Scientist: A tryptophan juts from a loop beside the binding site on our target, ferrous iron transport protein A from Clostridiaceae.

The target sequence is: MKNPVLTLDKVPVDNIAKVIKIYSNNLSKQRLLDLGLVEGTLIKVLRKSAWGDPTAYIIRDTCIALRCEEAQNIEVILWD

The starting minibinder, 78 residues long, is: SYRIERIIFLADKMDDNAIEFFMDVFDDLGADAVIVDVIVGDKVRTRLLNKKEFREYLEELKNEGFDMGPIDYIIPPQ

Predicted structure:
Amino acid sequence: MKNPVLTLDKVPVDNIAKVIKIYSNNLSKQRLLDLGLVEGTLIKVLRKSAWGDPTAYIIRDTCIALRCEEAQNIEVILWD
Amino acid sequence: SYRIERIIFLADKMDDNAIEFFMDVFDDLGADAVIVDVIVGDKVRTRLLNKKEFREYLEELKNEGFDMGPIDYIIPPQ
Repeated sequence: MKNPVLTLDKVPVDNIAKVIKIYSNNLSKQRLLDLGLVEGTLIKVLRKSAWGDPTAYIIRDTCIALRCEEAQNIEVILWD
Repeated sequence: SYRIERIIFLADKMDDNAIEFFMDVFDDLGADAVIVDVIVGDKVRTRLLNKKEFREYLEELKNEGFDMGPIDYIIPPQ
């Protein structure tokens, strides 16, 4: 099944996305890797700020808040 | 049972809007307490906070004028 590729910041609340590729090349990438955010990881969008940033995500058993500037570096597909 | 959840802040400013957002996240998790990692430079401080303590902590960060960079988070495997 092929879904369109989009960036994580575009995934609506309560949807799950599967990581395809991570383009971050700084400290943020290392931190995301330490959390287990790799290709194939499932991410659920928990809540978006009323002001548009940040957004809270569920990754494995951890809640992480990311700003759009970091989430836009993560390519995903919508997962079921 | 007692639920402990972990939140990582990757926000660079603590203001009233951010506090409201994080209190909503606390509620969404269904947690009784959260583990919060705050990273300033190369130092990491980890706090275990119930809901009241969590809000008080966020208010302290705001009132101190603390300019938070992204909060690094490292969970050791168990």

How do they meet?

Colleague: The binder's first strand pairs with a target strand through backbone hydrogen bonds to Cys63 and Ala65. Its first helix lies across the target's Leu46, Arg47, Pro54 and Ala56, and reaches that tryptophan, Trp51. All structures and binding changes here come from a model's assessment of each predicted interface, not from measurement.

Scientist: What happens with p.Asn17Trp in the binder's first helix and p.Ile75Ser in its fourth strand?

Colleague: The mutant ranks lower than the starting design, our baseline. Asn17 rests against the target's Trp51, while Ile75 has no consistent partner on the target. The mutant cannot be placed reliably, so its new contacts are unknown and neither swap can be singled out.

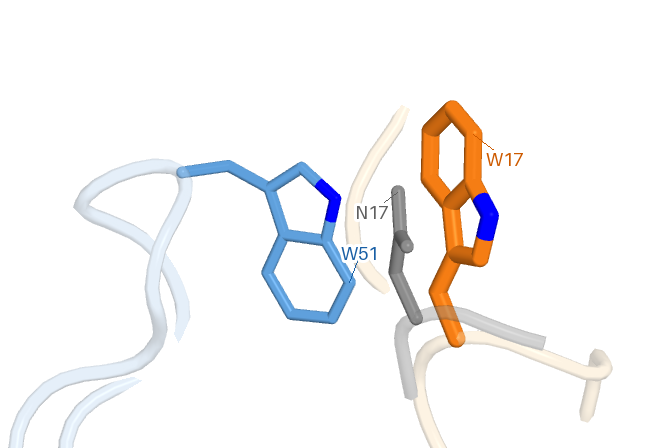
The p.Asn17Trp swap beside target Trp51, with the old side chain gray, the new one orange and the target's residues blue. Throughout, dashed lines are the polar contacts of just the one model drawn; the text follows the consensus of the predictions, so the two can differ.

Scientist: And p.Pro70Arg with p.Tyr73His, both in the fourth strand?

Colleague: That scores below the baseline. Pro70 only grazes the target's Glu70, and Tyr73 makes no lasting contact. Arginine near glutamate might look attractive, but there is no dependable binding arrangement in which to check that pairing.

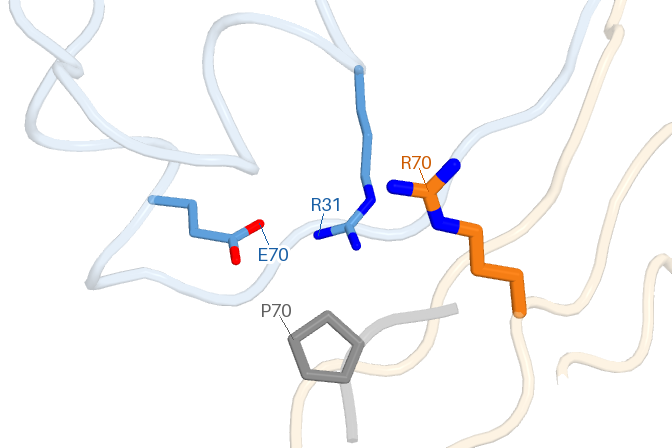
The p.Pro70Arg swap, overlaid on the earlier pose, with target Arg31 and Glu70.

Scientist: What about p.Asn17Ile alone?

Colleague: It is expected to be a weaker binder, and its placement is uncertain. A hydrophobic side chain is thus no automatic match for the target's Trp51. Asparagine's polarity or shape may suit this spot better.

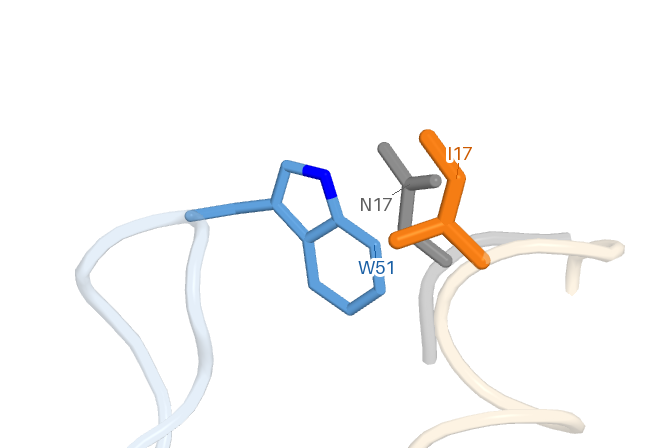
The p.Asn17Ile swap beside target Trp51.

Scientist: How does p.Glu5Leu fare, in the first strand?

Colleague: It ranks lower. Glu5 brushes the target's Asp61, so removing its negative charge could seem helpful. The leucine mutant has no trustworthy placement, however, and the contacts leave the decline unexplained.

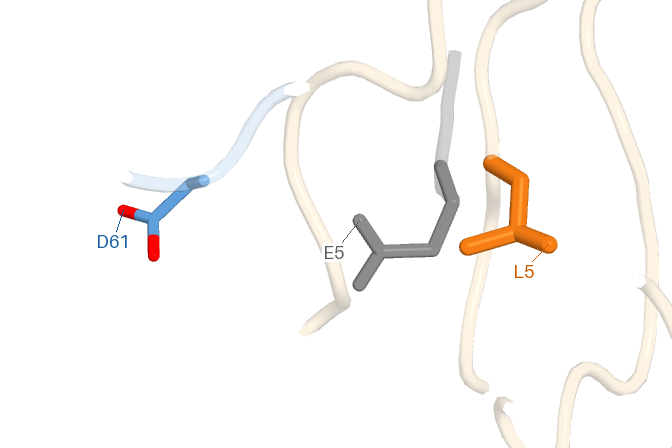
The p.Glu5Leu swap near target Asp61.

Scientist: What does p.Gly65Thr do, in a binder loop?

Colleague: The modelled interface improves greatly, and this becomes the baseline. Neither glycine nor threonine touches the target consistently. Threonine restricts the backbone more, so it might steady the loop and help indirectly, but that is an inference.

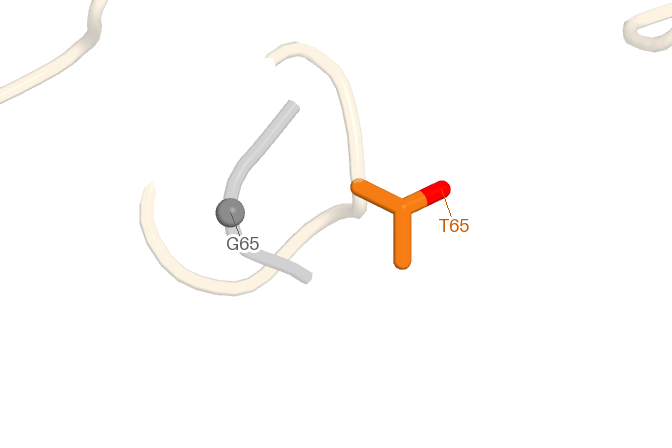
The p.Gly65Thr swap, with the old binder overlaid on the new pose and no target residue close enough to draw.

Scientist: With Thr65 carried forward, what about p.Phe21Leu in the first helix?

Colleague: It scores far below the baseline. Phe21 spreads across the target's Arg47, Lys48, Ser49, Pro54, Thr55 and Ala56, whereas leucine no longer reaches Lys48 or Ser49. The binder shifts, its Ile8 loses a backbone hydrogen bond to target Ala65, and its Asp28 leaves target Leu46. The broad aromatic ring probably helps seat both helix and strand.

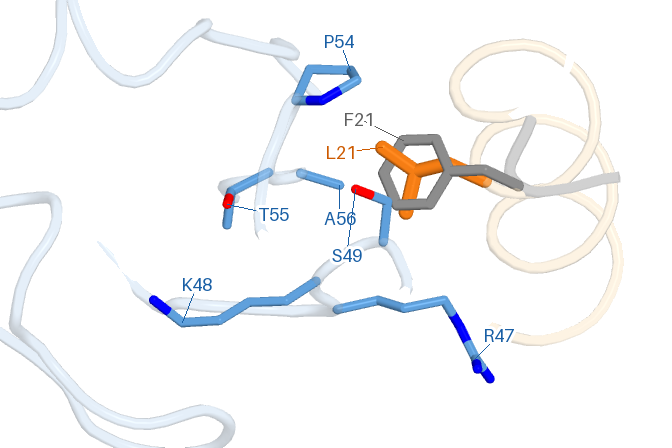
The p.Phe21Leu swap among target Arg47, Lys48, Ser49, Pro54, Thr55 and Ala56.

Scientist: And p.Ala11Ser, in the loop after the first strand, with p.Pro70Ile?

Colleague: This mutant ranks higher, and both swaps join the baseline. Ala11 has no regular target contact, but serine lies against the target's Arg67 and hydrogen-bonds to it. Binder position 70 has no steady contact either way. The binder also moves, bringing Ile7 onto target Cys63 and Phe9 onto target Pro54 and Ala65, while giving up Arg6's backbone bond to Cys63 and Asp12's salt bridge to Arg67. Serine's hydroxyl is a plausible contributor, though neither swap is isolated.

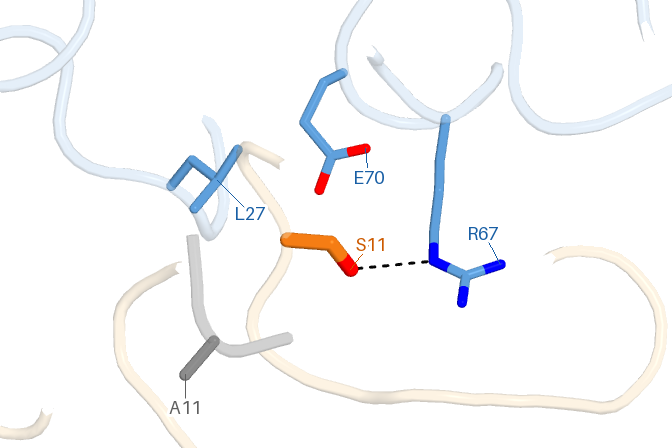
The p.Ala11Ser swap with target Leu27, Arg67 and Glu70, the old binder overlaid on the new pose.

Scientist: What comes of p.Ile8Trp in the first strand plus p.Ala18Leu in the helix?

Colleague: The modelled interface deteriorates sharply. Tryptophan keeps Ile8's backbone bonds and its contact with target Thr62, adding Leu35 and Ile64. Leucine keeps Ala18's contact with target Pro54 and reaches Arg67. Yet the binder's Phe9 comes away from target Pro54 and Ala65, suggesting that the extra bulk disturbs neighbouring packing.

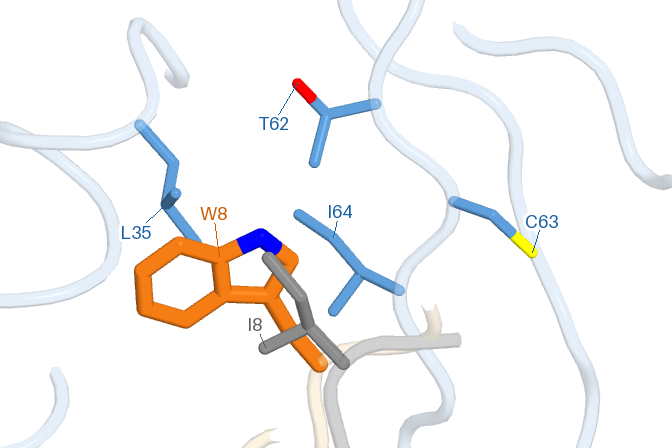
The p.Ile8Trp swap with target Leu35, Thr62, Cys63 and Ile64.

Scientist: Further along the helix, what about p.Val25Phe?

Colleague: It ranks about level, so the baseline stays. Valine touches the target's Arg47, and phenylalanine adds Ala56. The binder's Ile8 also gains target Leu35, and its Phe21 gains Thr55. The ring seems to fit, without a clear predicted benefit.

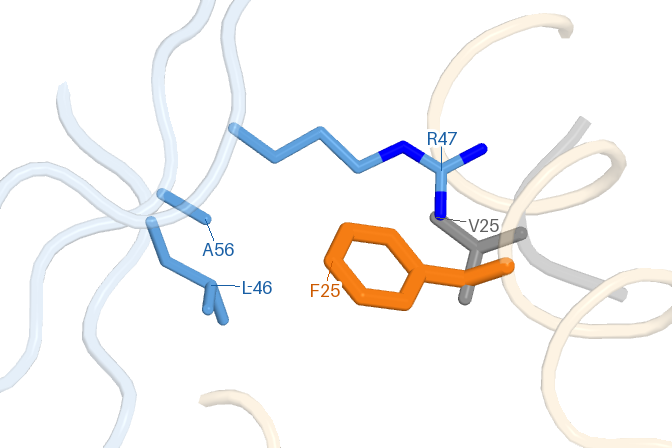
The p.Val25Phe swap with target Leu46, Arg47 and Ala56.

Scientist: How about p.Arg6Lys in the first strand with p.Asp15Tyr in the following loop?

Colleague: Predicted binding is essentially unchanged, and neither is kept. Arginine and lysine both just skim the target's Cys63. Tyrosine trades Asp15's salt bridge to target Arg67 for a hydrogen bond to Asp53 and packing against Asp53, Pro54 and Arg67. The binder's Lys13 also loses its salt bridge to target Glu69, so gains and losses may cancel.

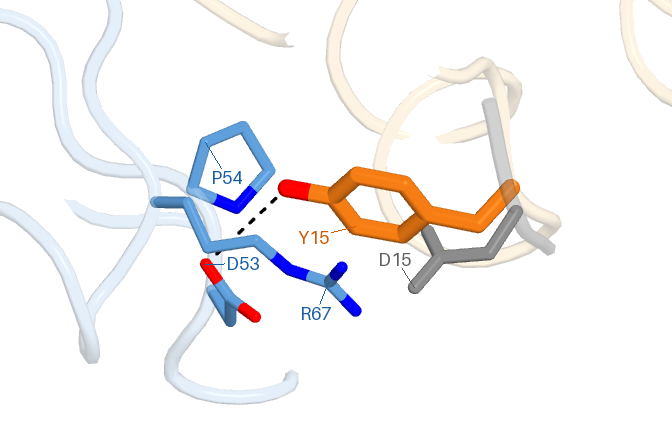
The p.Asp15Tyr swap with target Asp53, Pro54 and Arg67.

Scientist: What of two helix swaps, p.Ala18Gln and p.Glu20Thr?

Colleague: They are strongly disfavored by the calculation. Glutamine touches the target's Arg67 as well as Pro54, while threonine gives up Glu20's contact with target Trp51. The binder's Phe9 again loses target Pro54 and Ala65. Crowding at position 18, the shorter reach at 20, or both could be responsible.

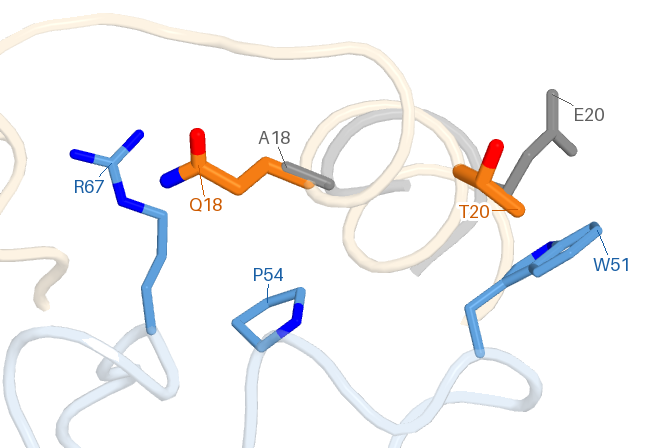
The p.Ala18Gln and p.Glu20Thr swaps with target Trp51, Pro54 and Arg67.

Scientist: And p.Phe9Lys in the strand with p.Asn17Phe in the helix?

Colleague: That is expected to be a much weaker binder. Phe9 lies against the target's Pro54, Ala65 and Arg67, whereas lysine scarcely reaches the latter two and brings positive charge near an arginine. Phe17 still meets target Trp51. The binder's Ser11 stops packing against Arg67, and its Lys13 loses the bridge to target Glu69. Losing the Phe9 ring is a likely cause, but the swaps are not separated.

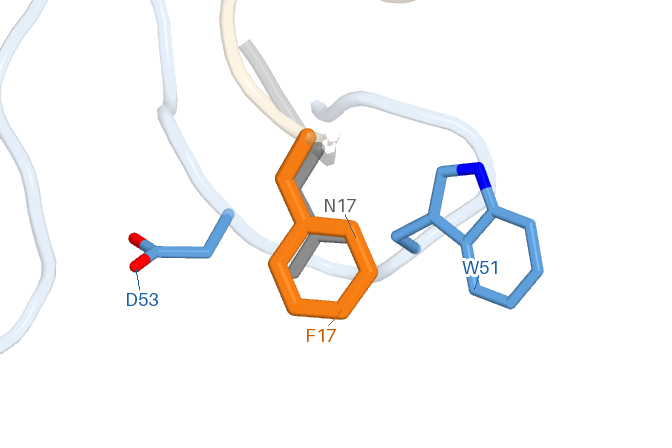
The p.Asn17Phe swap with target Trp51 and Asp53.

Scientist: What happens with p.Ala18Asp and p.Glu20Asp?

Colleague: The mutant scores below the baseline. Asp18 forms a salt bridge with the target's Arg67 but lacks alanine's contact with Pro54, and the shorter Asp20 no longer holds target Trp51. The binder's Phe9 also leaves Pro54, and its Ser11 loses packing against Arg67. The new charge pair apparently cannot repay those losses.

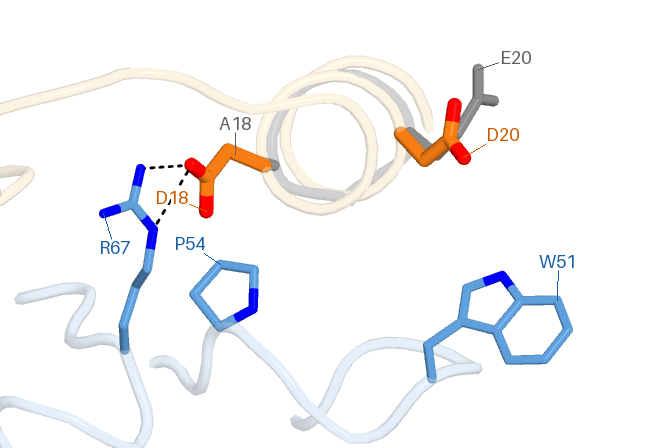
The p.Ala18Asp and p.Glu20Asp swaps with target Trp51, Pro54 and Arg67.

Scientist: Suppose p.Val25Phe comes with p.Met14Pro, in the loop before the helix?

Colleague: It ranks far lower. Phe25 again touches target Arg47 and Ala56, and proline, like methionine, only grazes target Arg67. The binder's Asp12 gains a backbone hydrogen bond to Arg67, but its Leu10 loses the strand bond to target Ala65 and its Phe9 leaves Pro54. Since p.Val25Phe alone is neutral, proline is the likely cause, perhaps by constraining the loop.

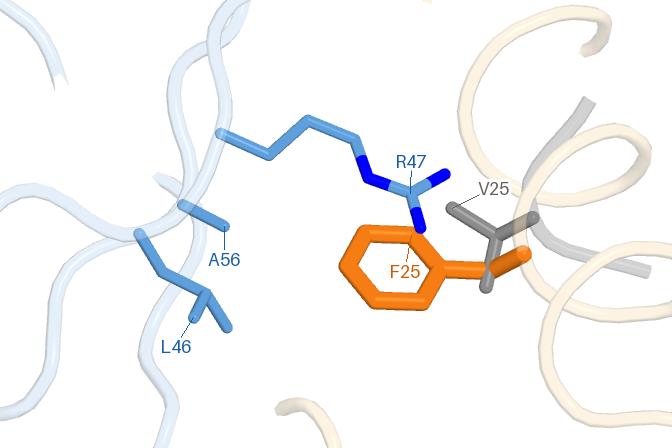
The p.Val25Phe swap in this mutant, with target Leu46, Arg47 and Ala56.

Scientist: And p.Val25Phe with p.Glu5Phe?

Colleague: The pair is favored by the calculation and enters the baseline. Glu5 has no stable target contact, whereas Phe5 settles against the target's Cys63. Phe25 now covers target Leu46 along with Arg47 and Ala56. Given the neutral result for Phe25 alone, Phe5 seems to make the difference, either by itself or by helping both rings cover this largely nonpolar patch.

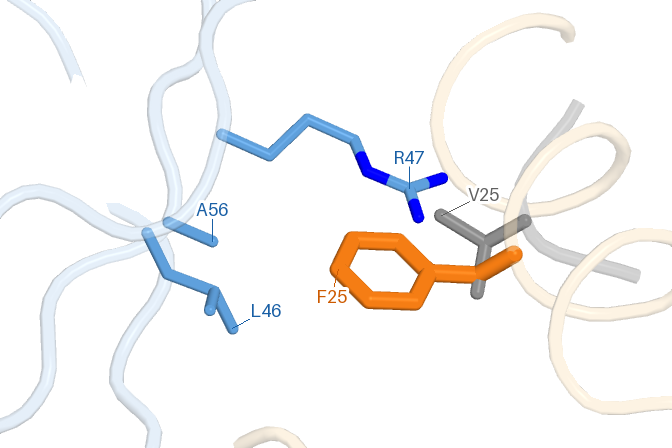
The p.Val25Phe swap beside target Leu46, Arg47 and Ala56.

Scientist: From there, what about p.Ile7Phe in the first strand with p.Ala18Lys?

Colleague: This scores far below the baseline. Ile7 sits against the target's Cys63 and Ala18 against its Pro54, but the mutant has no reliable placement. Both replacements are larger, so crowding is possible, and the result fits the other mutants that replace Ala18.

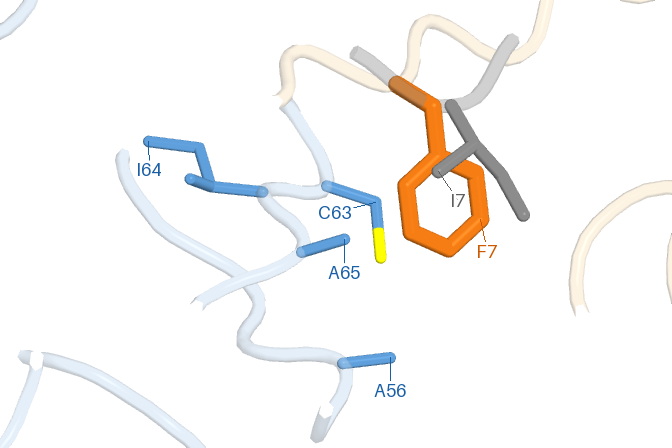
The p.Ile7Phe swap with target Ala56, Cys63, Ile64 and Ala65.

Scientist: How does p.Ile8Ala do alongside p.Asp37Thr in the second strand?

Colleague: It is expected to be a weaker binder. Alanine preserves the backbone bonds to target Cys63 and Ala65 but loses isoleucine's packing against Leu35 and Thr62. The binder's Ile7 gains Ala65, and its position 37 has no regular contact in either form. The side chain at position 8 probably contributes beyond strand pairing, although an indirect effect of Thr37 remains possible.

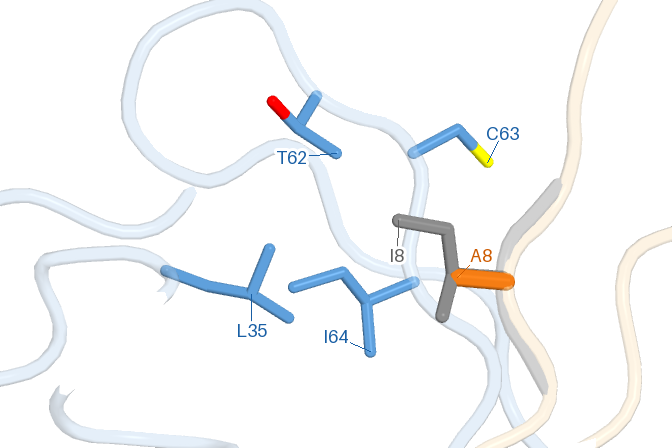
The p.Ile8Ala swap with target Leu35, Thr62, Cys63 and Ile64.

Scientist: What about p.Phe5Tyr with p.Met68Ala in the fourth strand?

Colleague: The modelled interface deteriorates. Tyrosine meets the target's Cys63 as phenylalanine does, and binder position 68 has no consistent target contact before or after. The binder's Asp12 now lies near target Glu69, a possible repulsion, but the contacts at the swapped positions do not explain the result.

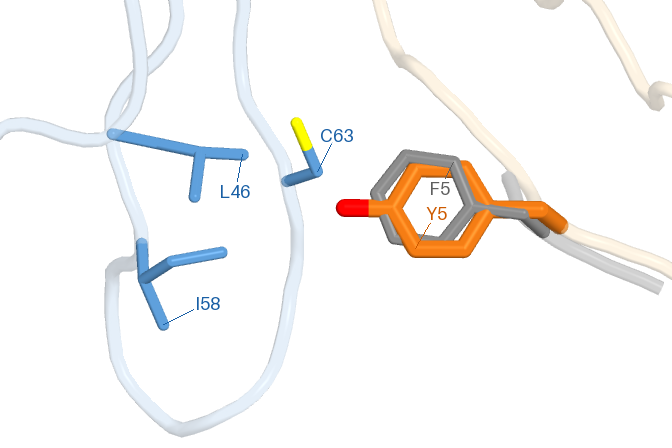
The p.Phe5Tyr swap with target Leu46, Ile58 and Cys63.

Scientist: Which design comes out best overall?

Colleague: The one carrying p.Glu5Phe, p.Ala11Ser, p.Val25Phe, p.Gly65Thr and p.Pro70Ile. It ranks far above the start, and its interface is confidently predicted.

Its sequence is: SYRIFRIIFLSDKMDDNAIEFFMDFFDDLGADAVIVDVIVGDKVRTRLLNKKEFREYLEELKNETFDMGIIDYIIPPQ

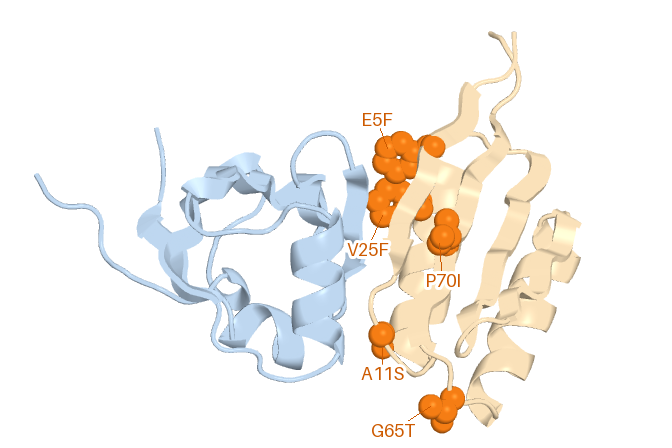
The whole final complex, with the target pale blue, the binder pale orange and side chains that differ from the start as orange spheres.

Scientist: So what does this target want from a binder?

Colleague: The predictions favor a paired strand with hydrophobic side chains. The binder's Ile8 and Leu10 supply backbone bonds along target Cys63 to Ala65 and pack around Leu35, while its Phe5 and Ile7 cover Cys63 and its Phe9 covers Pro54 and Ala65.

On the binder's helix, they favor the broad Phe21 ring, asparagine at 17 beside target Trp51, and a small alanine at 18 against Pro54. Phe25 is favored in company with Phe5. Polar binder residues meet the target's arginines: Ser11 and Asp15 at Arg67, Asp28 at Arg47, and Asp67 at Arg31. Away from direct contact, threonine is strongly preferred to glycine at binder position 65.

The predictions argue against leucine at binder position 21 and isoleucine at 17. Less firmly, because those swaps come in pairs, they discourage enlarging Ala18, shortening Glu20, replacing Ile8 with something much larger or smaller, and putting lysine at 9 or proline at 14. Added contacts tend not to help when they displace the packing and backbone bonds already there.